The starting design is a nanobody that sits against arsenate reductase with all three of its binding loops, presenting acidic side chains to a surface rich in lysine and arginine. Nothing here comes from a binding experiment: structures and outcomes alike are computed predictions.

Target sequence: MITIYQYPKCSTCQRAMTELKQLVSDFEVIDVKANPPKAQDLKHWMETSGYTIKNFFNTSGNSYRDLGLKDKIDHLSLDEAAELLATDGMLIKRPILIKDGNVLQVGYRKPYQDLNLS

Starting nanobody: EVQLVESGGGVVQPGGSLRLSCAASGFDISEYEMSWVRQAPGKGPEWVSGITDDGDGTLYADSVKGRFTISRDNSKNTLYLQMNSLRPEDTALYYCARDDDIVGGDLGYVSSQGTLVTVSS

This is the structural model for those sequences.
Amino acid sequence: MITIYQYPKCSTCQRAMTELKQLVSDFEVIDVKANPPKAQDLKHWMETSGYTIKNFFNTSGNSYRDLGLKDKIDHLSLDEAAELLATDGMLIKRPILIKDGNVLQVGYRKPYQDLNLS
Amino acid sequence: EVQLVESGGGVVQPGGSLRLSCAASGFDISEYEMSWVRQAPGKGPEWVSGITDDGDGTLYADSVKGRFTISRDNSKNTLYLQMNSLRPEDTALYYCARDDDIVGGDLGYVSSQGTLVTVSS
């Protein structure tokens, strides 16, 4: 089961969605603002994905700047980061591509065709 | 004031190479995904390439894959586009853009002239 966490107004997400539709006939789409992941899920993803805590943060967003996270991000514990991300879905880096509950990619960093979607 | 200034365009023969630069001021590009966009005469804007804030992810339009390379130097606050094997259809005005999270998916704030690339024999 392929799931993509995305934000419809984000141009990067729109490009990712276009590619994903070409590769997979059926997948779940979740709007991170409307339905942010729970802290427990975010913690699991950060622990198991091989991505850094900072990779999960939307560093270009207003929420990130308003909280002054540039100066704090390297000092957040995993629990602190997961709880913070769960409070505001606009803090979360997107898109996030999930297969069977496991992260395939955080952000749109390389073509989805290069990932194992099967 | 947020500013993006492109340079490096010019006239080149088919098969030639150019390297575009985009100097940013008024903001820190290390916090943004950045893109190159081009606009050919009489056509709408076309997204060409994007790069993640840390530089580890790069993406390209199919029309330029294997020929163009996006890069960034965050210490110089500068974005680059290396263009190789240029074709006449690459002729366009090239802009850099930052990705704005909430501003409706637009290419972000851009106060720039772009840099013209003309590929012609």

Residues are numbered sequentially along each chain, without an antibody numbering scheme. In the binder's first loop, D28 and E31 pair with target K70, and Y32 lies against target S60. Binder E33 and D54 form salt bridges with target K93 and R109, respectively, while binder L59 rests on target Y108, K110 and P111. The third loop reaches target K9, S11, T12, M90 and R94. Each candidate is made from the best design so far, called the parent, and compared with it.

## Candidate 1: G104->W/G105->W

If the binder undergoes G104->W/G105->W, its complex with the target is predicted to form about as readily. In the parent, G104 grazes target K9 and G105 makes a backbone hydrogen bond with it. Neither tryptophan finds a lasting partner, so the large rings add no useful interface, and the bond to K9 appears dispensable. The parent is kept.

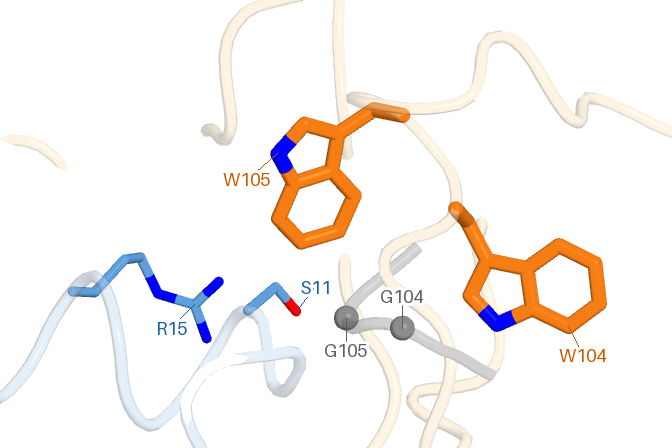
G104->W/G105->W near target S11 and R15, with the old binder laid onto the new pose; old side chains are gray, new ones orange and target residues blue. Only one of the repeated predictions is pictured each time, with dashes for its possible hydrogen bonds; the discussion ignores those that don't recur across predictions.

## Candidate 2: T58->L/D99->G

According to the prediction, T58->L/D99->G makes the binder much worse at holding the target. Binder T58 bonds backbone to backbone with target R109, and binder D99 hydrogen-bonds to target S11 and T12. The variant cannot be placed reliably, so its contacts are unknown. Removing a carboxylate from beside the target's hydroxyl groups is a plausible cause, but either mutation could be responsible. Both are dropped.

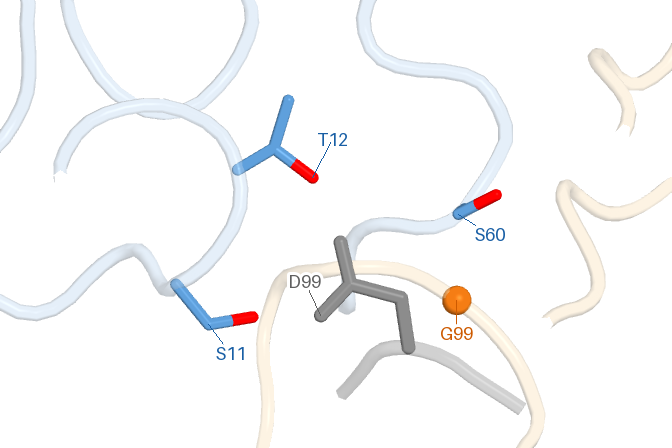
D99->G with target S11, T12 and S60.

## Candidate 3: E31->L

In the E31->L variant, the modelled interaction with the target is strengthened. Leucine gives up the salt bridge to target K70 but still lies against that lysine and keeps the backbone hydrogen bond to target T59. It adds packing against T59 and a bond between its backbone and that of target S60. A nonpolar side chain seems to seat the loop more closely, and this candidate becomes the parent.

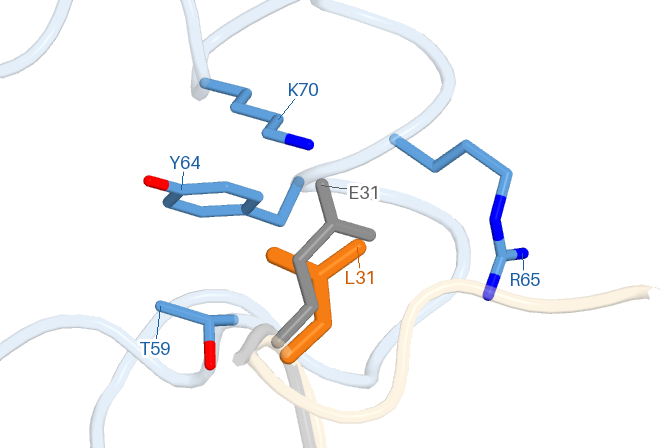
E31->L among target T59, Y64, R65 and K70.

## Candidate 4: V103->D

With V103->D, the complex is expected to form about as readily as before. The valine has no persistent contact with the target, and the aspartate only brushes target M90. Neither side chain is much engaged in this loop arrangement, which may be why adding a charge matters so little. The parent keeps its valine.

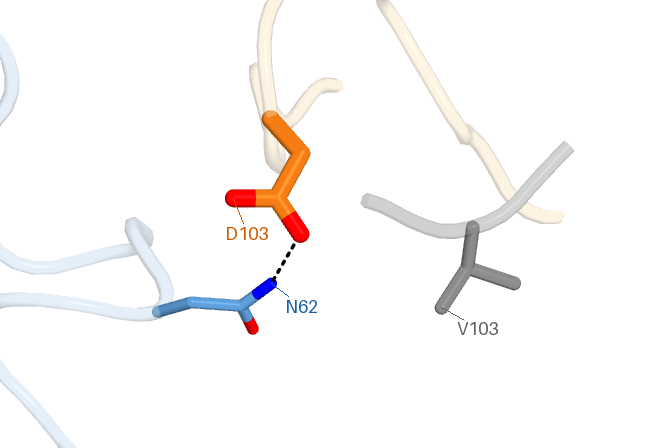
V103->D near target N62, with the old binder laid onto the new pose.

## Candidate 5: D28->L

The prediction is that D28->L leaves the binder far less able to hold the target. The aspartate forms a salt bridge with target K70, which leucine cannot do, and no dependable bound arrangement emerges for the variant. With binder position 31 already nonpolar, the mutation probably deprives K70 of its remaining acidic partner. D28 stays.

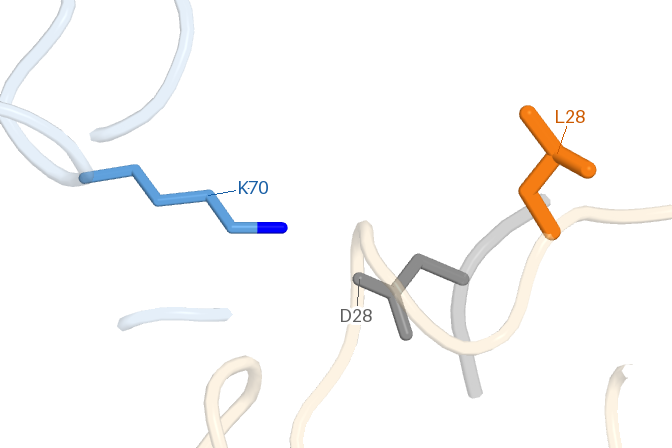
D28->L beside target K70.

## Candidate 6: I102->G

In the I102->G variant, the computed interaction is stronger. The parent's isoleucine rests against target G61, whereas glycine makes no regular contact. The gain appears next door, where the backbone of binder D101 now hydrogen-bonds to target R94. Replacing a bulky, branched residue with a flexible one may let the loop settle into a better shape. This candidate becomes the parent.

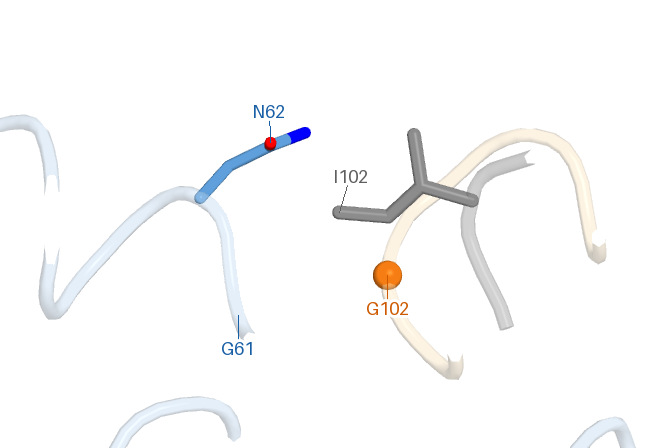
I102->G with target G61 and N62.

## Candidate 7: L31->N

If the binder takes L31->N, the complex is predicted to form far less readily. Leucine's packing and backbone bonds give way to glancing contact with target T59, S60 and K70, and binder D101 loses its backbone bond to target R94. Asparagine is close to leucine in size but polar, which suggests that this site needs hydrocarbon surface. Leucine is retained.

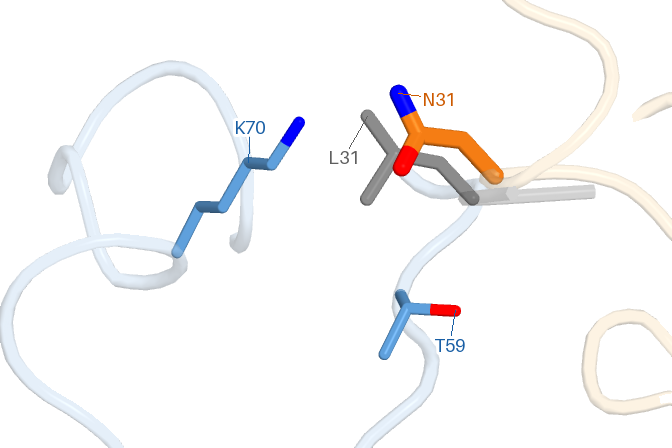
L31->N beside target T59 and K70.

## Candidate 8: V103->D

According to the prediction, V103->D makes the present parent better at holding the target. Where valine only skims target N62, aspartate hydrogen-bonds with it and fits against target G61, N62 and M90. Binder E33 also gains packing against target T12.

This candidate differs from candidate 4 only by the glycine at binder position 102, which apparently lets the aspartate reach polar partners. The value of a mutation can thus depend on its neighbor. D103 is carried forward.

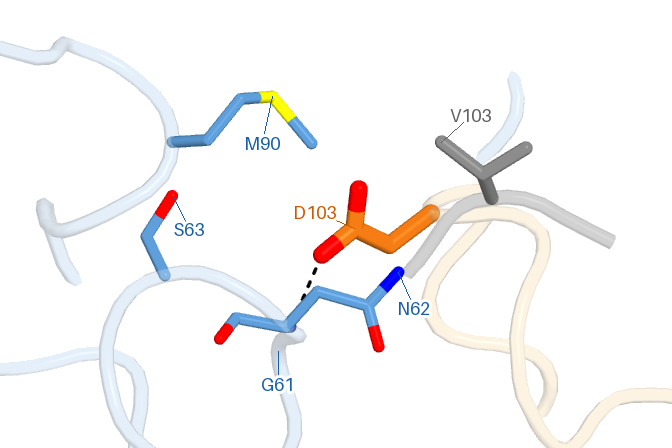
V103->D among target G61, N62, S63 and M90.

## Candidate 9: D53->E/L107->G

In the D53->E/L107->G variant, the predicted interaction is strengthened. The longer acid at binder position 53 keeps the salt bridge to target K93 but loses the hydrogen bond to target T59. Binder L107 has no stable target contact, and its replacement lightly touches target S60, N62 and R65. These contacts do not readily explain the gain, and neither mutation can be credited alone. Both enter the parent.

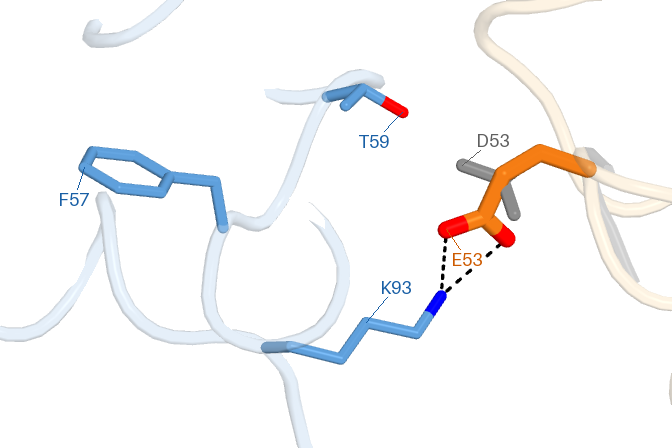
D53->E with target F57, T59 and K93.

## Candidate 10: T52->S/G102->I

After T52->S/G102->I, the complex is expected to form much less readily. Serine keeps little of threonine's packing against target R109. Isoleucine merely grazes target K9, where glycine skims target Y7, K9 and C10. Binder D100 loses its backbone bonding to target S11, and binder D101 its bond to target S60.

New contacts from binder D103 to target Y7 and binder L59 to target R109 do not compensate. A third loop disturbed by isoleucine would agree with candidate 6, although the serine may contribute. The parent stands.

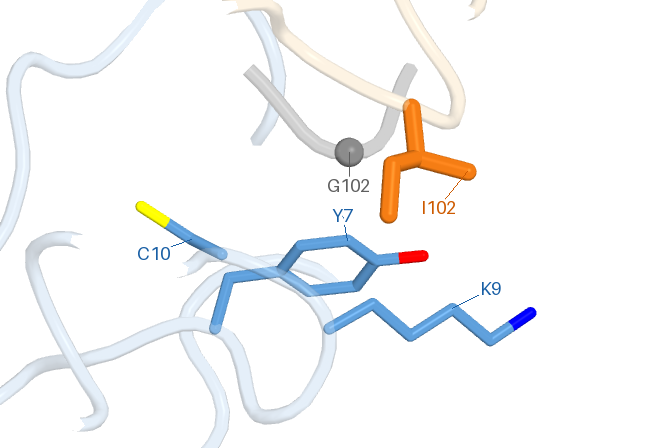
G102->I near target Y7, K9 and C10.

## Candidate 11: T58->Y

As modelled, T58->Y makes the binder no better or worse at holding the target. Both residues bond to the backbone of target R109 through their own backbone, which probably explains why a much larger side chain is tolerated. Binder L59 adds contact with R109 to no evident benefit, and the parent keeps threonine.

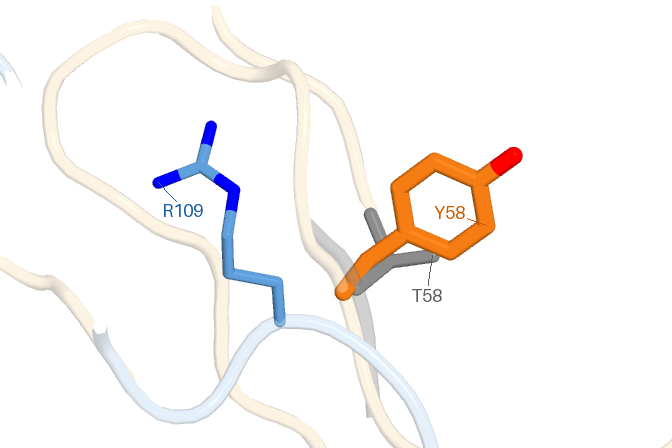
T58->Y beside target R109.

## Candidate 12: D101->G

In the D101->G variant, the computed interaction is roughly preserved. Glycine retains the backbone bond to target R94 but loses the salt bridge to it and the hydrogen bonds to target N58 and S60. Binder D99 trades a salt bridge with target R15 for a bond to target S11, binder D100 lets go of S11, and binder L59 gains packing against target R109. The contacts leave it unclear why these losses cost so little. The parent is unchanged.

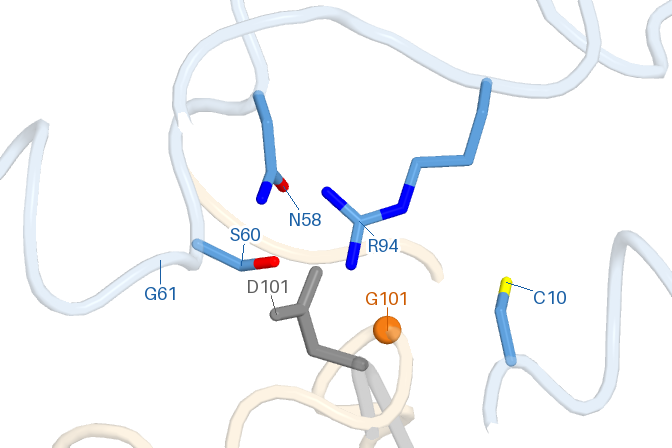
D101->G among target C10, N58, S60, G61 and R94.

## Candidate 13: T52->R

If the binder undergoes T52->R, the complex is predicted to form far less readily. Like threonine, arginine lies against target R109, but it brings a positive charge close to both that residue and target K93. The salt bridge to R109 shifts from binder D54 to binder D56. Repulsion and crowding are the likely costs, and the mutation is set aside.

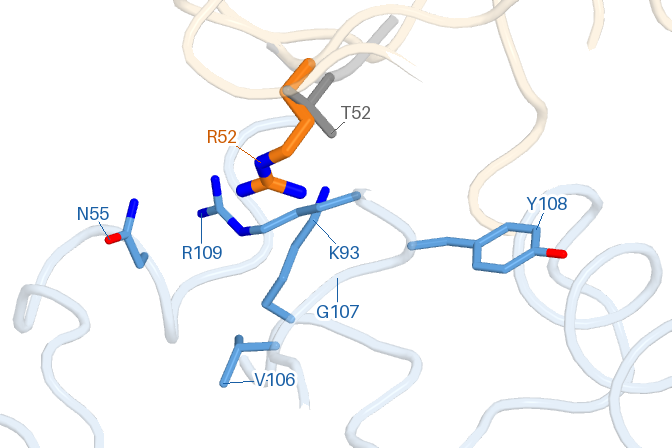
T52->R with target N55, K93 and the stretch from V106 to R109.

## Candidate 14: T52->E

According to the prediction, T52->E makes the binder worse at holding the target. Glutamate keeps the packing against target R109 and adds a salt bridge to target K93 and a hydrogen bond to the backbone of target Y108, so the contacts alone do not explain the loss. Burying a longer, charged side chain may cost more than these bonds return. The penalty is milder than with arginine, as suits a basic site, but threonine stays.

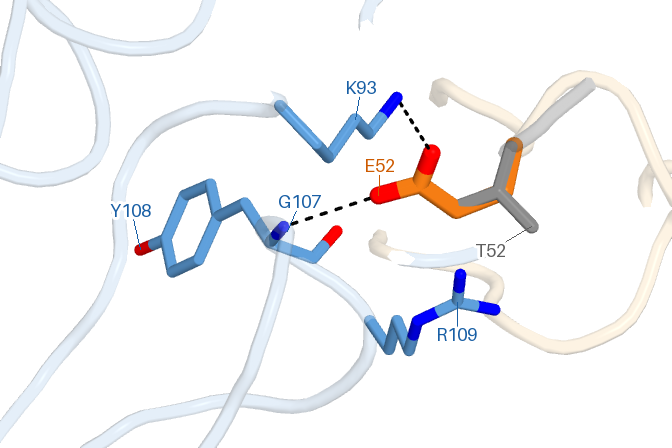
T52->E with target K93, G107, Y108 and R109.

## Candidate 15: L59->Y

In the L59->Y variant, the modelled interaction is greatly weakened. Leucine nestles against target Y108, K110 and P111, whereas tyrosine makes only marginal contact with target R109. The target's rings and lysine chain offer a nonpolar patch that seems to fit a compact aliphatic group better than a long, rigid aromatic one. The parent keeps L59.

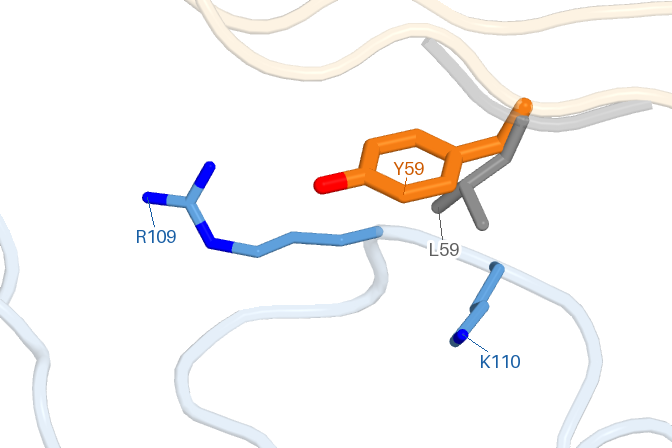
L59->Y near target R109 and K110, with the old binder laid onto the new pose.

## Candidate 16: E53->Q/D103->T

With E53->Q/D103->T, the complex is expected to form less readily. Glutamine replaces the salt bridge to target K93 with hydrogen bonds to target T59 and K93. Threonine loses aspartate's bonds to target N62 and its packing against target M90, and only brushes N62. Binder D56 gains a salt bridge to target R109, evidently without making up the difference. Either lost acid could account for the decline, and neither mutation is kept.

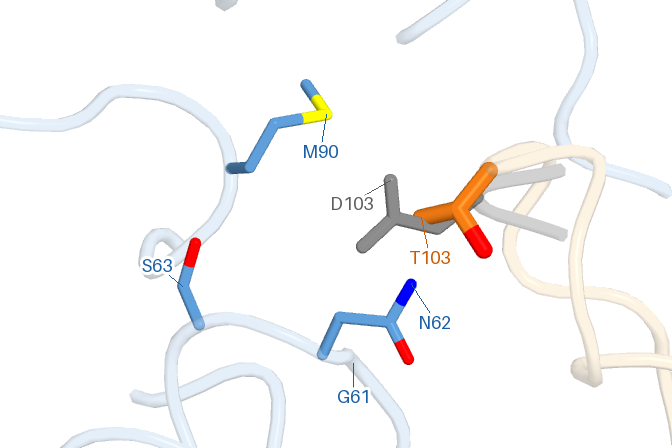
D103->T among target G61, N62, S63 and M90.

## What the target wants from a binder

The best design is candidate 9, which carries E31->L/D53->E/I102->G/V103->D/L107->G. It is predicted to bind far better than the starting design, and its interface is modelled with confidence.

Final nanobody: EVQLVESGGGVVQPGGSLRLSCAASGFDISLYEMSWVRQAPGKGPEWVSGITEDGDGTLYADSVKGRFTISRDNSKNTLYLQMNSLRPEDTALYYCARDDDGDGGDGGYVSSQGTLVTVSS

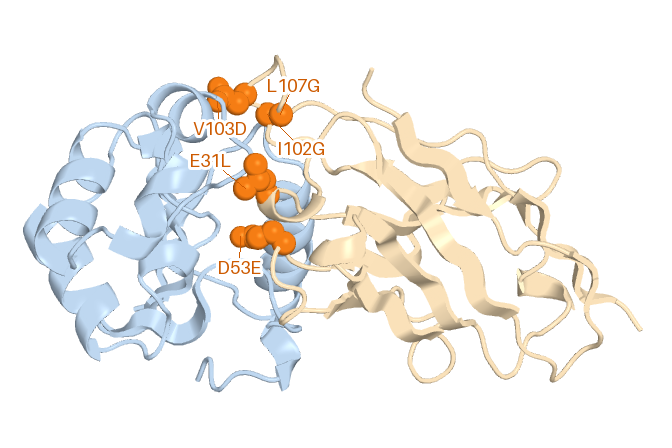
The whole final complex, with the target pale blue, the binder pale orange and the side chains that differ from the start as orange spheres.

The predictions favor a binder that meets the target's basic residues with acids: D28 at target K70, E33 and E53 at target K93, and D54 at target R109. Of these, only D28 is tested alone. Alongside the charges they favor compact packing groups, with leucine at binder position 31 against target T59 and K70, leucine at 59 on the patch around target P111, and a small, neutral threonine at 52 against target R109.

In the binder's third loop, they favor glycine at 102 together with aspartate at 103, which bonds to target N62. Binder D99, D100 and D106 extend the interface to target R15, S11 and R65, respectively, while glycine at 107 is supported only in combination with E53. Binder positions 58 and 101 each tolerate a substitution that preserves their backbone bond.

The changes to avoid, on these predictions, are a long charged side chain of either sign at binder position 52, a short polar one at 31, tyrosine at 59 and loss of the acid at 28. The paired mutations also caution against removing D99 or neutralizing positions 53 and 103 together.